The target is a ferritin-like domain-containing protein from Halomonas.

Target sequence: MESKHLLDWLRDAHAMEIEAEQMLGARIQRLERYPILQKRLKEHLAETKGQIKKLEHCMGLLGTDEATIKDVGAPPAVSSQILSATMEDEDVVKCSIAAYAFEHFEIASYKAIVKAADHAKQAEISQICRESLEEEVAMAKWLKEHFDETTRVFLERSQDDVPNSTE

Starting binder sequence: DAERLRRIAETIDRLMGELQRMDDPIAGHLIDIVEQTARLRDQFVAQFDHLSPVQREATFAALEGFLDVVEEFIRIIQ

In silico complex, binder last:
């Protein structure tokens, strides 16, 4: 039962991470005025690209052929909705909060995959997905630790982009 | 699950009330997030019976994450 679900959950996570990679890439280009956040998101983009390859490898370990792996399904609708919220150009605070919520979606998804892999005695899948889980946990922690800084920069730049108080 | 959804709905209503009474430049941005969280919850409820256990838990975690951050912002600003 759980190894049957393991492949389904790996496929869902794979589609989710491909959409996340596309959204991260687009968002990074609009963060030149937020260099600390931009740098961390570039690092996380590299992590996400690695996670996509790891998920493809895991599906291969379960006997999934390359054509099926490359035929990416629709990502879970809720994950897509959260990711869309990360793309608000004018409001980096809203984007960062949505990114934090998305990280928790990913953390819960990887925890479930790890548990299913352990139950199915898929030690390599479990270890690989634990590595991805740790990356998502670190990203969530980083976002939480930087909310104050991101908000302060946003509010300062909103003053710069909207009428100057000396006007 | 029903109790967890009830707590999320109650938190959304409380935070909306608090934010609408705030006189702070960030309040409108947080209101938008709480409204978005409410829309996600409604879609989650509508889809619930078709979601896997993993998708249900991941969605709960995301909804609670949105609300936890909004609560933290309110505490910091106040």

All structures and effects on binding described here are computed predictions, not laboratory measurements.

What happens when the starting binder takes p.Leu30Val, p.Ile33Ala, p.Ser52Glu and p.Ala62Gly together? The variant ranks far lower, so the start remains the parent, the design that the next mutations build on. In binder helix 2, Ala33 keeps the target's Ile97 but loses Lys94. In helix 3, Gly62 only grazes the target's Ala101 and Phe105, where alanine sits snugly. Lost packing and glycine's poor helix propensity may both matter, though no single mutation can be blamed.

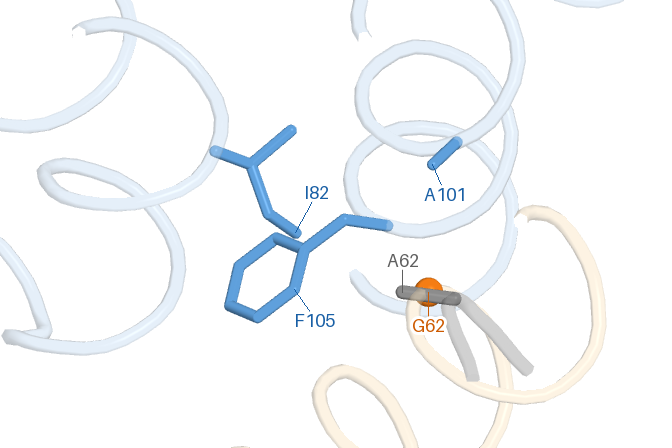
The p.Ala62Gly site, with the old residue in gray, the new in orange and target Ile82, Ala101 and Phe105 in blue. Dashes in these pictures mark polar contacts in a single prediction; the text follows the consensus of the predictions, so the two can differ.

How does p.Ile33Val fare on its own? It is predicted to be helpful, and this variant becomes the parent. Valine, one carbon smaller, rests against the same target residues as isoleucine, Lys94 and Ile97. It may fit the space more comfortably, but the contacts alone do not explain the gain.

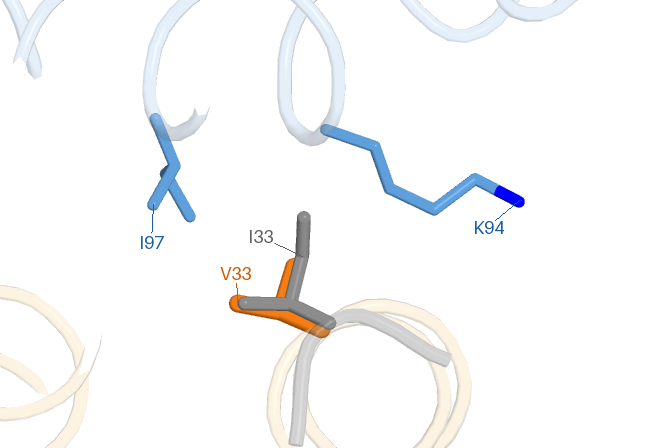
The p.Ile33Val mutation beside target Lys94 and Ile97.

What does p.Ile26Ala do, earlier in helix 2? It is predicted to be harmless but no better, and the parent stays. Isoleucine leans on the target's Val93, whereas alanine merely brushes Leu155. Elsewhere, binder Glu72 picks up target Lys144. The Val93 contact seems either dispensable or compensated.

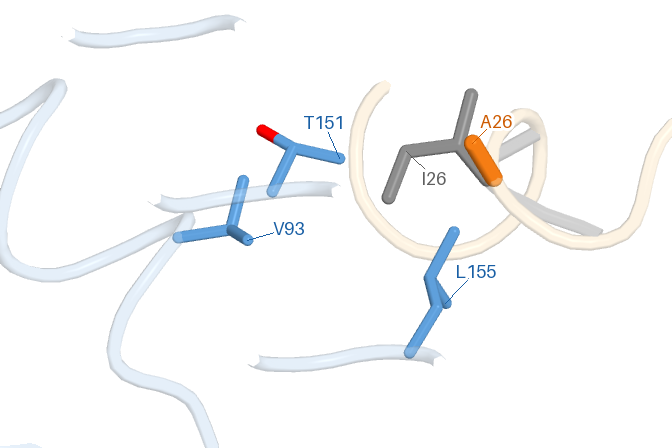
The p.Ile26Ala mutation with target Val93, Thr151 and Leu155.

Where does the combination of p.Leu30Met, p.Asp32Glu, p.Gln36Lys and p.Gln55Gly land? It comes out behind in the prediction and is dropped. Binder Met30 makes fuller contact with target Ile97, while Glu32 keeps the salt bridge to target Lys94 but loses aspartate's packing against it. Binder positions 36 and 55 hardly reach the target before or after. A glycine loosening helix 3 is one possible cause.

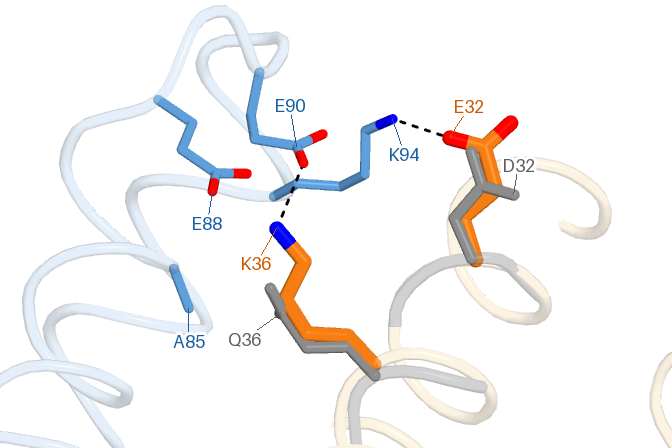
The p.Gln36Lys and p.Asp32Glu mutations near target Ala85, Glu88, Glu90 and Lys94.

What if p.His29Phe exchanges one ring for another in helix 2? This is expected to hurt badly, and histidine stays. Phenylalanine still lies against the target's Asp91 and Phe154, and adds Lys94, but it cannot make histidine's hydrogen bond to Asp91. Covering a carboxylate while removing its polar partner is probably costly.

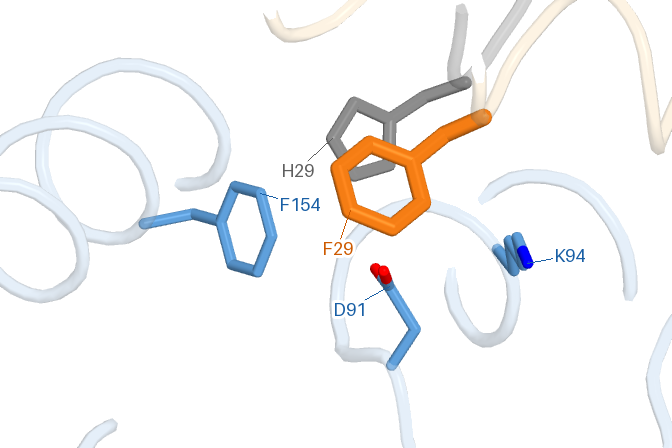
The p.His29Phe mutation among target Asp91, Lys94 and Phe154.

How does p.Gln47Trp, farther along that helix, compare with the parent? It ranks far lower and is discarded. Glutamine skims the target's Ala77, Val78 and Gln81, while tryptophan finds no lasting partner, although binder Leu51 gains contact with Val78. Losing such light contacts does not readily explain so large a drop.

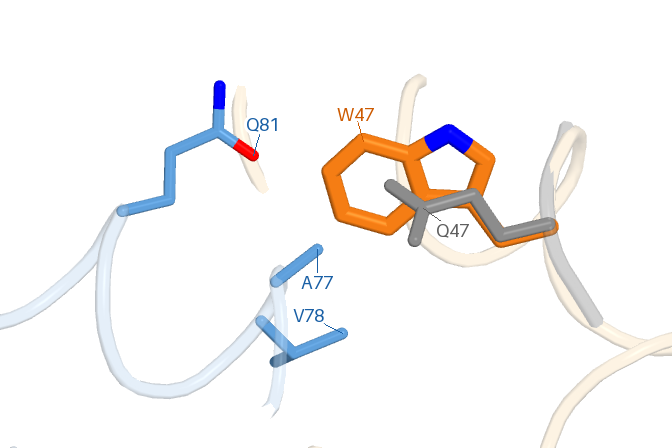
The p.Gln47Trp mutation with target Ala77, Val78 and Gln81.

What comes of p.Ala58Val in helix 3? It is predicted to be very damaging, so alanine is retained. Alanine sits against target Phe105, and valine also reaches Ala108 and Ser109, but binder Ala62 loses target Ala101. The branched side chain may wedge the helices apart, so that added contact in one place spoils the fit nearby.

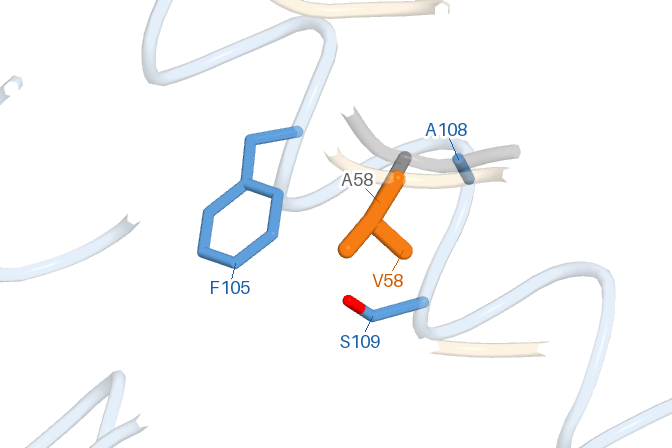
The p.Ala58Val mutation facing target Phe105, Ala108 and Ser109.

Does p.Val33Asn help or hurt? The variant comes out far behind in the prediction, and valine stays. Asparagine preserves the contacts with target Lys94 and Ile97 and adds a hydrogen bond to the Lys94 backbone. That bond probably cannot repay the cost of pulling an amide out of water and placing it beside nonpolar Ile97.

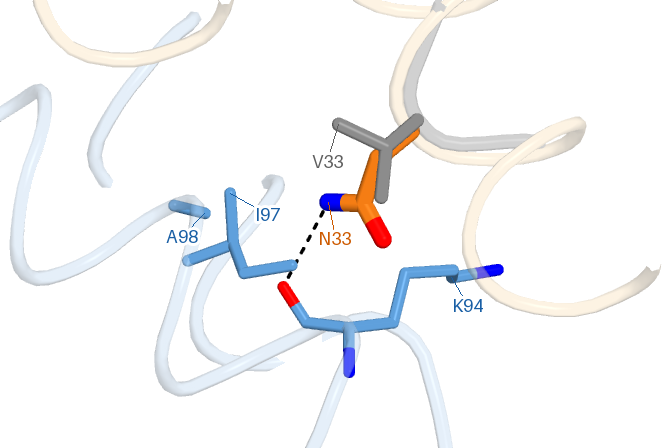
The p.Val33Asn mutation beside target Lys94, Ile97 and Ala98.

What is the joint effect of p.Gln43Thr, p.Glu57Leu, p.Thr59Met and p.Ile76Lys? They are predicted to be highly advantageous, and all four enter the new parent. In helix 3, Met59 extends beyond threonine's contact with target Val78 to Ile82 and Phe105, plausibly filling a hydrophobic patch. Binder Lys76 forms a salt bridge with target Asp148, which isoleucine only grazes. Binder Thr43 trades a hydrogen bond to target Gln81 for simple packing, and position 57 stays at the fringe near target Ala108. Met59 and Lys76 look the likeliest contributors, but neither is tested alone.

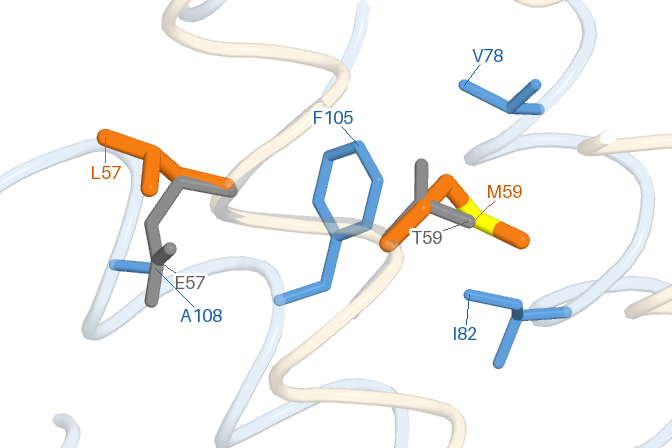
The p.Thr59Met and p.Glu57Leu mutations with target Val78, Ile82, Phe105 and Ala108.

What does p.Val54Leu change, early in helix 3? The variant ranks about level with the parent and is not adopted. Leucine keeps the target's Trp9 and Ser109 and exchanges Ala112 for Ile113, apparently an even trade between nonpolar contacts.

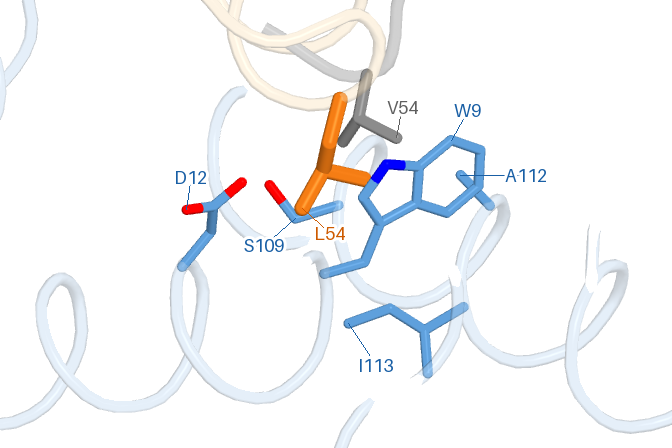
The p.Val54Leu mutation near target Trp9, Ser109, Ala112 and Ile113.

What if p.Thr43Gln, p.Met59Thr and p.Lys76Ile restore three starting residues, alongside p.Phe73Ile? The set is predicted to be harmful, and the parent stands. Binder position 59 gives up target Ile82 and Phe105, and position 76 loses its salt bridge. Binder Ile73 keeps target Ile97 but lacks phenylalanine's reach to Phe147 and Thr151, while Gln43 scarcely meets target Gln81. Any of these losses could contribute.

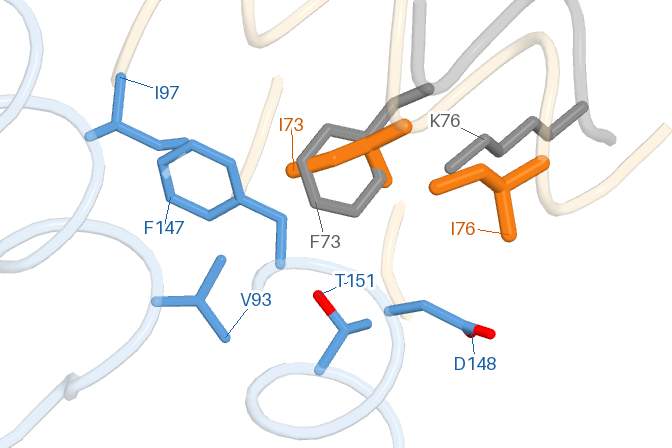
The p.Phe73Ile and p.Lys76Ile mutations with target Ile97, Phe147, Asp148 and Thr151.

How does the binder respond to p.Ala62Val in helix 3? It ranks far lower, so the mutation is left out. Valine retains alanine's contacts with target Ala101 and Phe105 and adds Ile82. As at binder position 58, the gap may suit only a methyl group. The earlier glycine variant fits that reading, though it carries other mutations too.

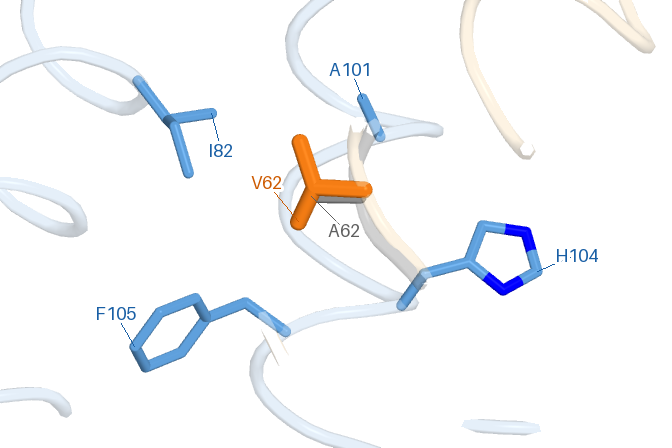
The p.Ala62Val mutation facing target Ile82, Ala101, His104 and Phe105.

And p.Pro25Val, in the loop before helix 2? It is expected to hurt greatly, and proline stays. Both residues rest on target Leu155, so that contact offers no explanation. Proline's rigid backbone may help position the start of the helix.

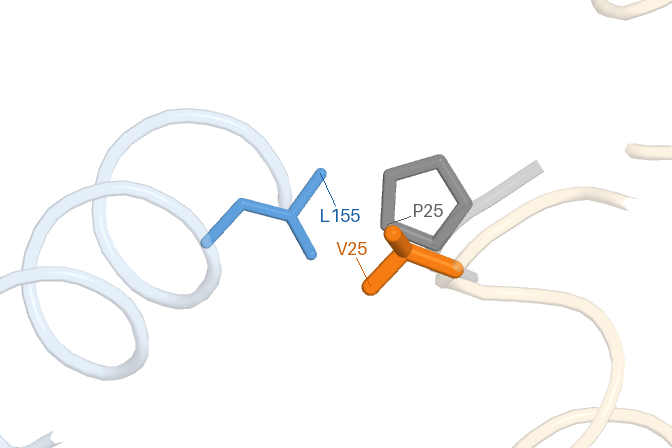
The p.Pro25Val mutation next to target Leu155.

What follows from shortening a side chain with p.Val54Ala? The change is predicted to be tolerated, without a gain, so the parent keeps valine. Alanine holds on to target Trp9 but lets go of Ser109 and Ala112, while binder Pro53 comes against Trp9. With alanine, valine and leucine ranking alike, size seems to matter little here.

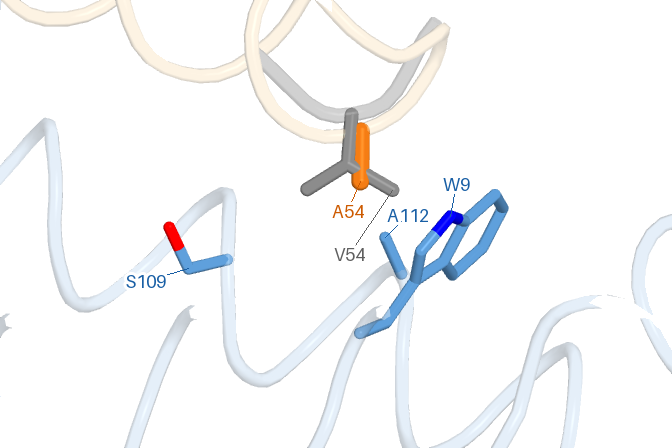
The p.Val54Ala mutation with target Trp9, Ser109 and Ala112.

How do p.Pro25Ala, p.Asp32Thr, p.Gln55Arg and p.Gly65Tyr perform together? They come out far behind in the prediction, and none is kept. Binder Arg55 presses against target Asp12, and Tyr65 against target Tyr100 and His104, where the old residues make only glancing contact. However, binder Thr32 cannot form the salt bridge to target Lys94, and Ala25 nearly loses target Leu155. Removing proline is a plausible cause given p.Pro25Val, but this variant does not isolate it.

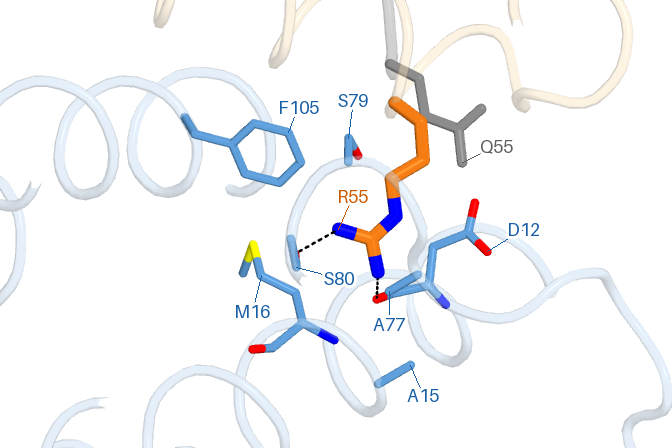
The p.Gln55Arg mutation amid target residues including Asp12, Met16 and Phe105.

What does a charge in helix 3 do, through p.Ala61Glu? It is predicted to be neutral, and the parent is unchanged. Glutamate keeps alanine's contact with target His104 and adds Ala108, while binder Val54 loses target Ser109. This position appears to have more room than binder positions 58 and 62.

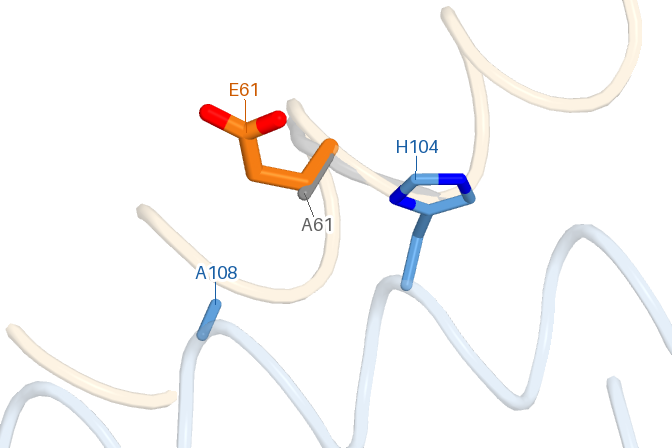
The p.Ala61Glu mutation beside target His104 and Ala108.

The best design overall carries p.Ile33Val, p.Gln43Thr, p.Glu57Leu, p.Thr59Met and p.Ile76Lys. It ranks far higher than the start, and its interface is predicted with confidence.

Its sequence: DAERLRRIAETIDRLMGELQRMDDPIAGHLIDVVEQTARLRDTFVAQFDHLSPVQRLAMFAALEGFLDVVEEFIRKIQ

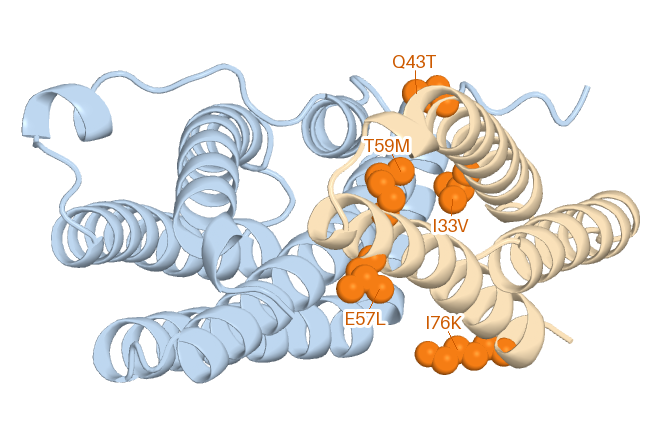
The final complex, with the target in pale blue, the binder in pale orange and side chains that differ from the start as orange spheres.

Against this target, the predictions favor a binder whose helix 3 presents a close-fitting hydrophobic face. Binder Met59, Phe66, Val69 and Phe73 cover a surface that includes target Val78, Ile82, Ile97, Phe105 and Phe147, although their separate contributions are untested. Alanine is favored at binder positions 58 and 62, against target Phe105, and a compact nonpolar valine at position 33, against target Ile97. The target's charged residues are best met by complementary partners: binder His29 for Asp91, binder Asp32 for Lys94 and binder Lys76 for Asp148, with the two salt bridges supported only by combined mutations.

The predictions leave some freedom at binder positions 26, 54 and 61. They disfavor valine at 58 or 62, asparagine at 33, phenylalanine at 29, tryptophan at 47 and the loss of Pro25, even where the replacement adds contacts.